# Side-chain chemistry at the interface of a minibinder and a GspE N-terminal domain

Exposed nonpolar side chains lie among charged ones at this site, next to a loop with open backbone groups. A binder must cover the nonpolar surface while accommodating polar groups that would otherwise be satisfied by water. The target is a type II secretion system protein GspE N-terminal domain-containing protein from Nitrospina sp., and the binder is a 69-residue minibinder that meets it through helices 1 and 3.

Target sequence: MGYFRLGLNNRMREKMHFSTYLLENEFVTAEELESALREQQTLRPTLGELAMERGWVSRKGIFKILRSQYKASQKGKRFGEIAVGLDMLTVLQVDELVLSQNHPSNFIGEILLSQGKLSVSSLIKALSGFNKILKIQNTL

Starting binder sequence: SLSLEELFDKLMSISKKDVNQALIKKGSLSEDEIKAILKKKEGEIGASPEEFEEVAQIAVDWFMQRIEN

All structures and binding changes described here are computational predictions, not experimental observations. Each trial makes substitutions in the parent, meaning the best design up to that point, and is compared with it.

## The end of helix 3 and the target loop

Trial 1 makes Gln65Ser and Asn69Gln, giving what is likely a poorer binder than the parent. Binder Gln65 originally rests against target Thr46 and Phe79, while binder Asn69 only grazes target Arg44 and Gln101. The variant cannot be placed reliably on the target. Serine may be too short to replace the glutamine, but the two substitutions cannot be separated.

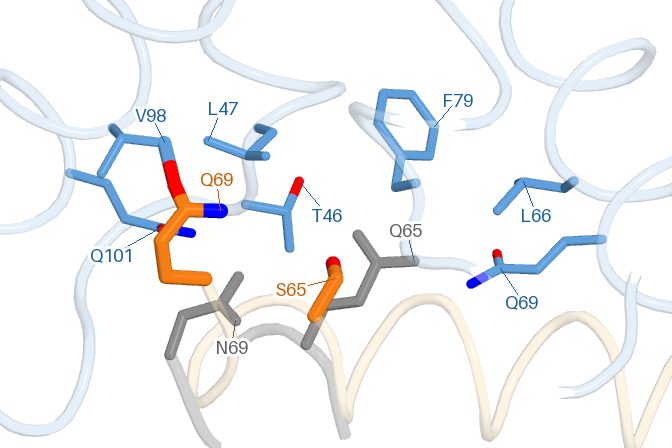
Gln65Ser and Asn69Gln near target Thr46, Phe79 and Gln101, with old side chains in gray, new ones in orange and target residues in blue. Here and below, any dashes link polar atoms that lie close in one sampled model; only those that persist from model to model count as bonds in the text.

In trial 2, Ile24Tyr with Arg66Ile likely makes the binder looser than the parent. Binder Ile24 lies against target Glu39 and Leu43. Binder Arg66 touches target Thr46, hydrogen-bonds to the backbone of Leu43 and Arg44, and forms a salt bridge with Glu49. The variant's position is uncertain. An isoleucine side chain can supply neither polar interaction, although the bulkier tyrosine may also contribute.

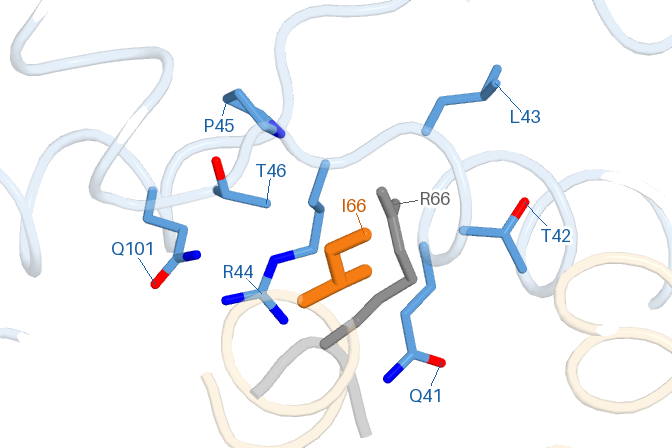
Arg66Ile beside the target segment from Gln41 to Thr46.

## Around target Leu43, Arg67 and Tyr70

With Asn20Asp and Asp61Phe in trial 3, binding is expected to increase greatly over the parent. Binder residue 20 touches target Leu43 both before and after. Binder Asp61 has no persistent partner, whereas Phe61 lies against target Gln69 and Tyr70. Covering this surface with a ring in place of a carboxylate plausibly explains the gain, though neither substitution is tested alone. Both are carried forward.

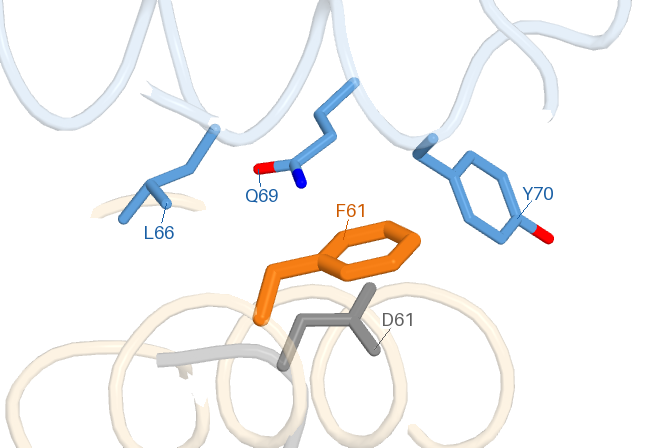
Asp61Phe with target Leu66, Gln69 and Tyr70.

Grafting Leu23Arg and Glu54Asn onto the parent in trial 4 is predicted to loosen its grip considerably. In the parent, binder Leu23 contacts target Thr42, and binder Glu54 pairs with target Arg67 while leaning on Tyr70. No dependable binding arrangement emerges for the variant. Adding a charge at a nonpolar contact and removing one from a salt bridge could each be costly.

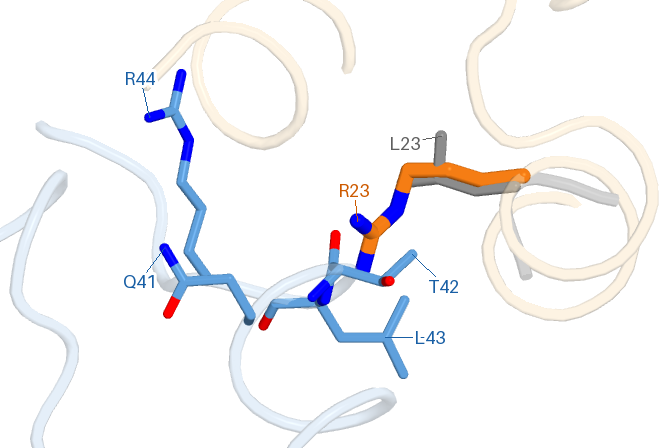
Leu23Arg near target Thr42, Leu43 and Arg44, with the variant overlaid on the parent's pose.

Trial 5 models Glu54Arg alone, which appears to impair binding severely. Binder Arg54 still reaches target Tyr70, but the salt bridge to target Arg67 disappears, and two positive side chains are now neighbors. That reversal probably accounts for the loss, which a new contact between binder Leu4 and target Phe63 does not offset.

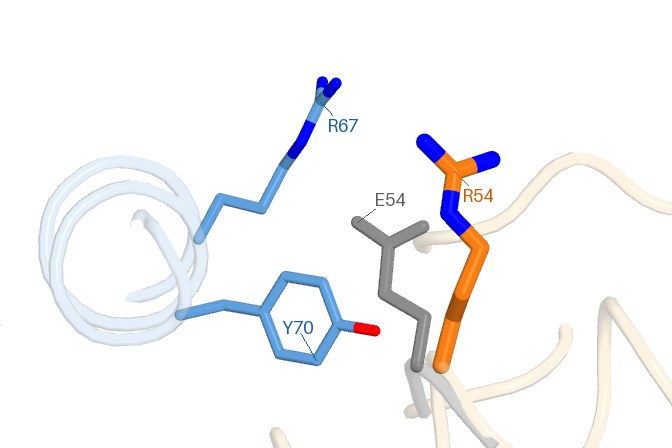
Glu54Arg with target Arg67 and Tyr70.

Against the parent, the Phe61Tyr variant of trial 6 ranks higher for predicted binding. Both binder rings contact target Gln69 and Tyr70, so the contacts do not explain the difference. A hydroxyl may suit these partly polar neighbors, but no new hydrogen bond is evident. Tyr61 is carried forward.

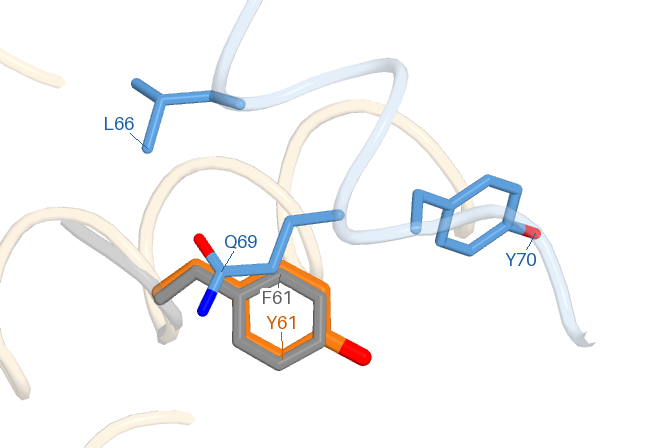
Phe61Tyr with target Leu66, Gln69 and Tyr70.

Trial 7 combines Asp9Leu and Glu54Gln, likely yielding a far poorer binder than the parent. Binder Asp9 and Glu54 form salt bridges with target Arg59 and Arg67, respectively, and the variant has no well-defined placement. Glutamine preserves the length of glutamate without its charge. The result fits a need for acids opposite these arginines, without showing which matters more.

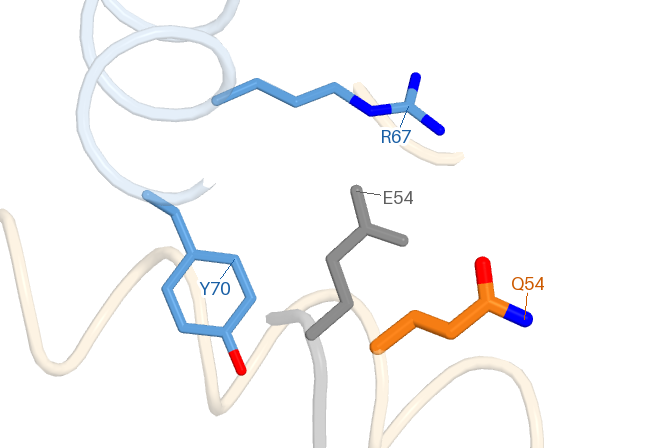
Glu54Gln with target Arg67 and Tyr70.

## The central face and its polar borders

In trial 8, Phe8Tyr with Gln65His likely makes the binder much looser. Binder Phe8 contacts target Phe63 and Leu66, while Tyr8 retains only Phe63. In this parent, binder Gln65 touches target Thr46 and Phe79 and hydrogen-bonds to the backbone of Leu47 and Gly48, with its own backbone bonded to Gln101. His65 keeps Phe79 but otherwise turns to target Arg78 and a hydrogen bond with Gln69.

The salt bridge from binder Glu5 to target Lys60 also goes, as does a backbone hydrogen bond from binder Arg66 to target Arg44. Histidine may be unable to reproduce the glutamine's bonding geometry, and the tyrosine hydroxyl may fit poorly on a nonpolar patch.

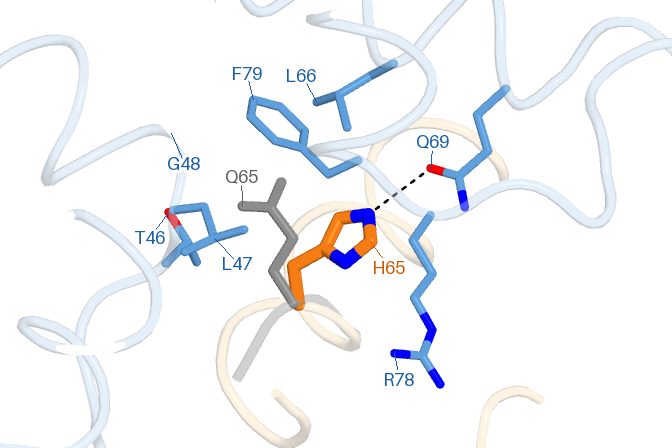
Gln65His among target Thr46, Leu47, Gly48, Gln69, Arg78 and Phe79.

With Glu54Asp in trial 9, binding is expected to fall sharply relative to the parent. Binder Glu54 reaches both target Arg67 and Tyr70, whereas the variant cannot be positioned with confidence. Aspartate keeps the charge but is one methylene shorter. Together with the other replacements here, this suggests that position 54 needs both negative charge and reach.

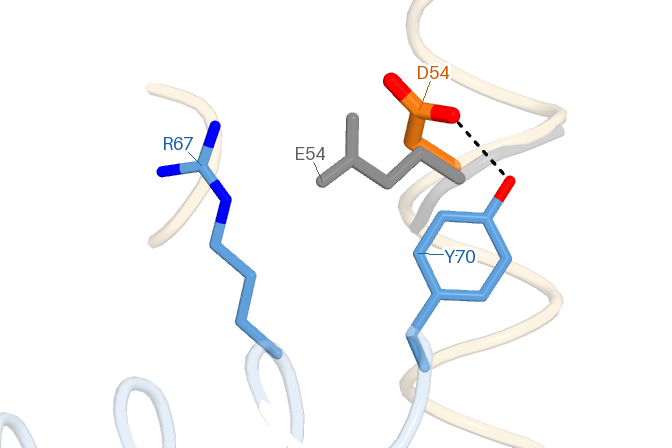
Glu54Asp with target Arg67 and Tyr70.

Introducing Ile58Val and Tyr61Phe in trial 10 is predicted to weaken the parent's grip markedly. Binder Ile58 sits against target Phe63, Leu66 and Arg67, with binder Tyr61 against target Gln69 and Tyr70. The variant's binding geometry is unresolved. Because the trial 3 design accommodates Phe61 and differs only at position 58, valine is the likelier cause, perhaps because it underfills the space.

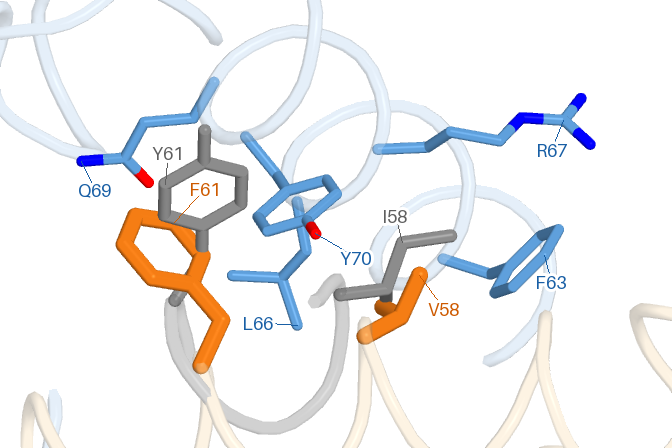
Ile58Val and Tyr61Phe with target Phe63, Leu66, Arg67, Gln69 and Tyr70.

Trial 11 models Ile58Met with Tyr61Phe, and the pair appears to enhance binding. Binder Met58 keeps the isoleucine's partners, target Phe63, Leu66 and Arg67, while binder Phe61 adds target Ser73 to Gln69 and Tyr70. Elsewhere, binder Leu23 gains target Leu43, binder Arg66 regains its salt bridge with target Glu49, and the backbone of binder Ile67 bonds to target Arg44. Binder Glu5 loses a packing contact with target Lys60.

The designs of trials 3, 10 and 11 differ only at position 58, so the predicted benefit can be assigned to methionine. Its longer, flexible chain may fit this surface better than branched isoleucine or valine. Both substitutions are carried forward.

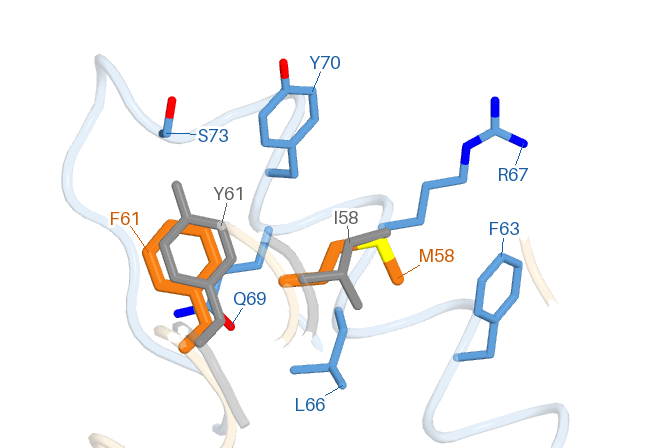
Ile58Met and Tyr61Phe with target Phe63, Leu66, Arg67, Gln69, Tyr70 and Ser73.

Compared with the parent, the Leu4Lys and Trp62Phe variant of trial 12 ranks far lower for predicted binding. Binder Leu4 contacts target Phe63 and Arg67, but Lys4 only brushes Phe63. Binder Trp62 spans target Thr46, Gly48, Glu49, Ile62 and Leu66, and Phe62 keeps all but Gly48. The salt bridge between binder Glu54 and target Arg67 is also lost. A lysine near that arginine may disturb the pairing, and the smaller ring may add to the cost.

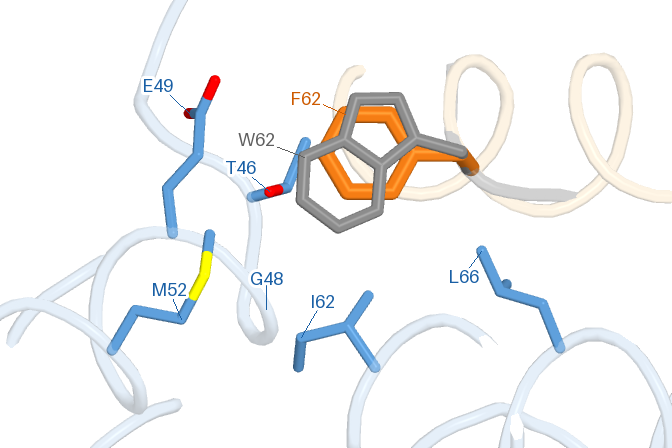
Trp62Phe among target Thr46, Gly48, Glu49, Met52, Ile62 and Leu66.

## The rim of the interface and the middle of helix 3

Trial 13 makes Glu5Gln and Glu53Ser, likely giving a poorer binder than the parent. Binder Gln5 stays against target Phe63 but lacks the glutamate's salt bridge to target Lys60. Binder residue 53 makes only glancing contact with target Tyr70 in either form. The missing ion pair is the visible explanation, though both substitutions remove negative charge near a basic face.

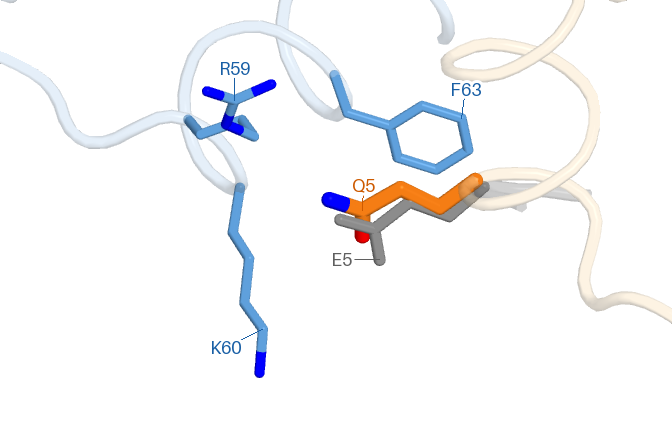
Glu5Gln with target Arg59, Lys60 and Phe63.

In trial 14, Glu53Tyr likely makes the binder much looser. Binder Tyr53 lies firmly against target Tyr70, which the glutamate only skims, and binder Glu68 gains contact with target Arg78. However, binder Leu4 leaves target Arg67, and binder Asp20 and Leu23 both leave target Leu43. The new ring may shift the whole binder, gaining a local contact at the expense of helix 1.

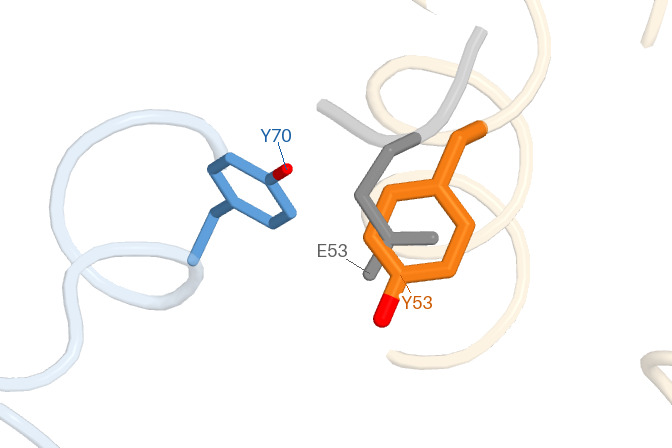
Glu53Tyr beside target Tyr70.

With Asp9Val and Arg66Lys in trial 15, binding is expected to decrease relative to the parent. Binder Val9 has no lasting contact to replace the aspartate's salt bridge with target Arg59. Binder Lys66 preserves the arginine's hydrogen bonds to target Arg44 and its contact with Thr46, but not its salt bridge with Glu49. Binder Leu4 also loses target Arg67. Either broken ion pair could contribute, and lysine may lack the reach of arginine's broad guanidinium group.

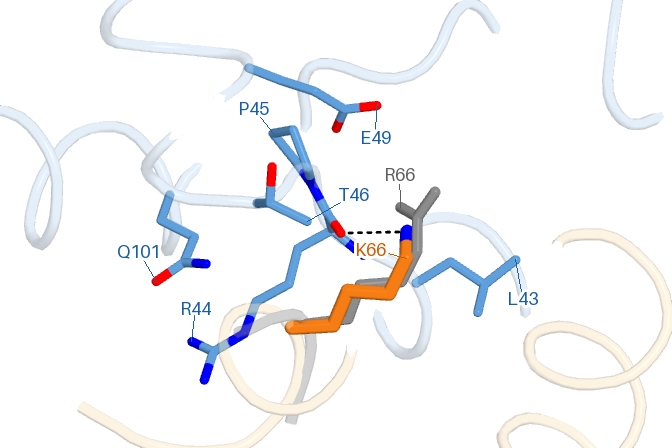
Arg66Lys with target Leu43, Arg44, Thr46 and Glu49.

Placing Trp62Ala and Ile67Leu in the parent in trial 16 is predicted to loosen its grip. Of the tryptophan's partners, binder Ala62 keeps only target Leu66. Binder Leu67 scarcely meets target Arg44, to which the Ile67 backbone is hydrogen-bonded, and binder Arg66 no longer pairs with target Glu49. Lost coverage is a plausible cause. Yet the penalty is milder than in trial 12, where a ring remains, so side-chain size at position 62 cannot alone explain both outcomes.

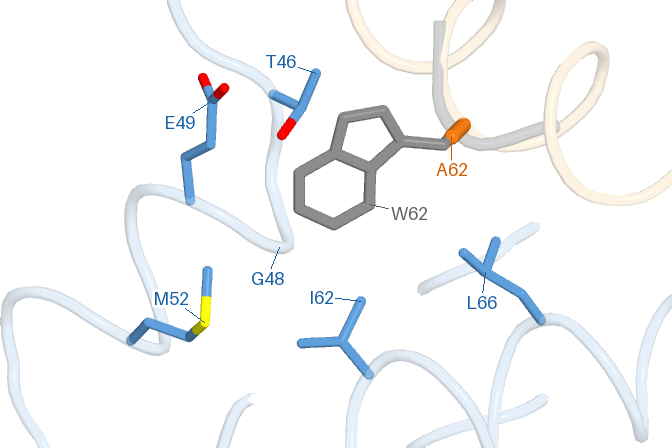
Trp62Ala among target Thr46, Gly48, Glu49, Met52, Ile62 and Leu66.

Trial 17 models Glu53Ala with Met58Glu, and the pair appears to impair binding severely. Binder Glu53 is marginal to target Tyr70, whereas binder Met58 lies against target Phe63, Leu66 and Arg67. The variant has no reliable placement. Burying a carboxylate against phenylalanine and leucine is probably costly even with an arginine nearby, although an effect of Ala53 cannot be excluded.

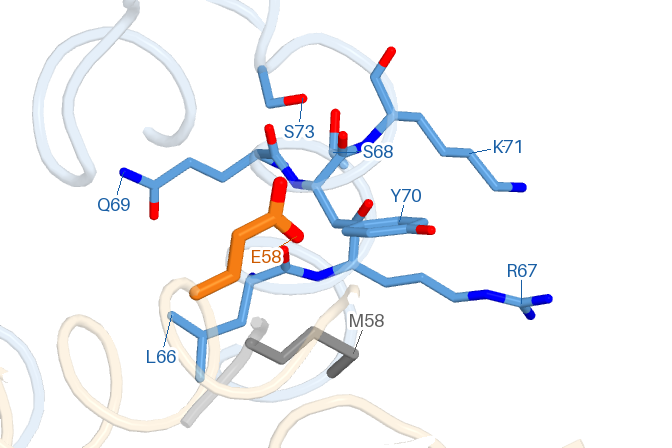
Met58Glu near target Leu66, Arg67 and Tyr70, with the variant overlaid on the parent's pose.

## The assembled interface

The best design overall is that of trial 11, carrying Asn20Asp, Ile58Met and Asp61Phe relative to the start. It is predicted to bind far better than the starting design, with a confidently modeled interface.

Final binder sequence: SLSLEELFDKLMSISKKDVDQALIKKGSLSEDEIKAILKKKEGEIGASPEEFEEVAQMAVFWFMQRIEN

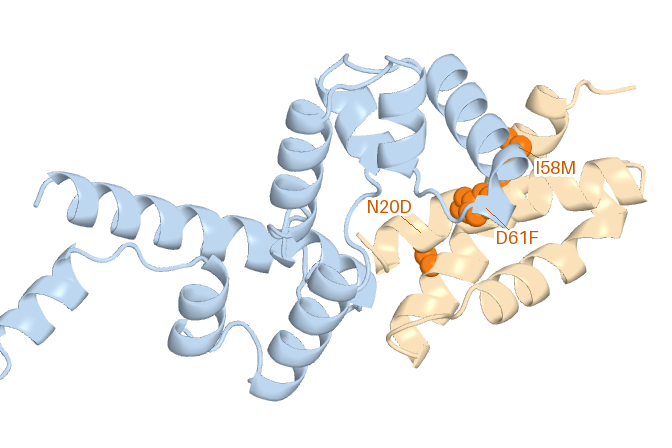
The whole final complex, with the target in pale blue, the binder in pale orange and side chains that differ from the start as orange spheres.

The predictions favor nonpolar coverage of target Phe63 and Leu66 by binder Leu4, Phe8, Met58 and Trp62, with methionine preferred to isoleucine or valine at 58. Binder position 61 suits an aromatic ring against target Gln69 and Tyr70. Tyrosine ranks above phenylalanine alongside Ile58 but is untested with Met58. Binder Asp20, Leu23 and Ile24 cover the region around target Leu43.

Among polar positions, the clearest predicted preference is for binder Glu54, whose charge and length suit target Arg67. Evidence from paired substitutions also favors binder acids at 5 and 9 opposite target Lys60 and Arg59, Gln65 for bonding to the target backbone, and Arg66 for linking the target loop with Glu49. The predictions argue against shortening, neutralizing or reversing these side chains, putting charge into the nonpolar center, and adding a bulky ring at binder position 53.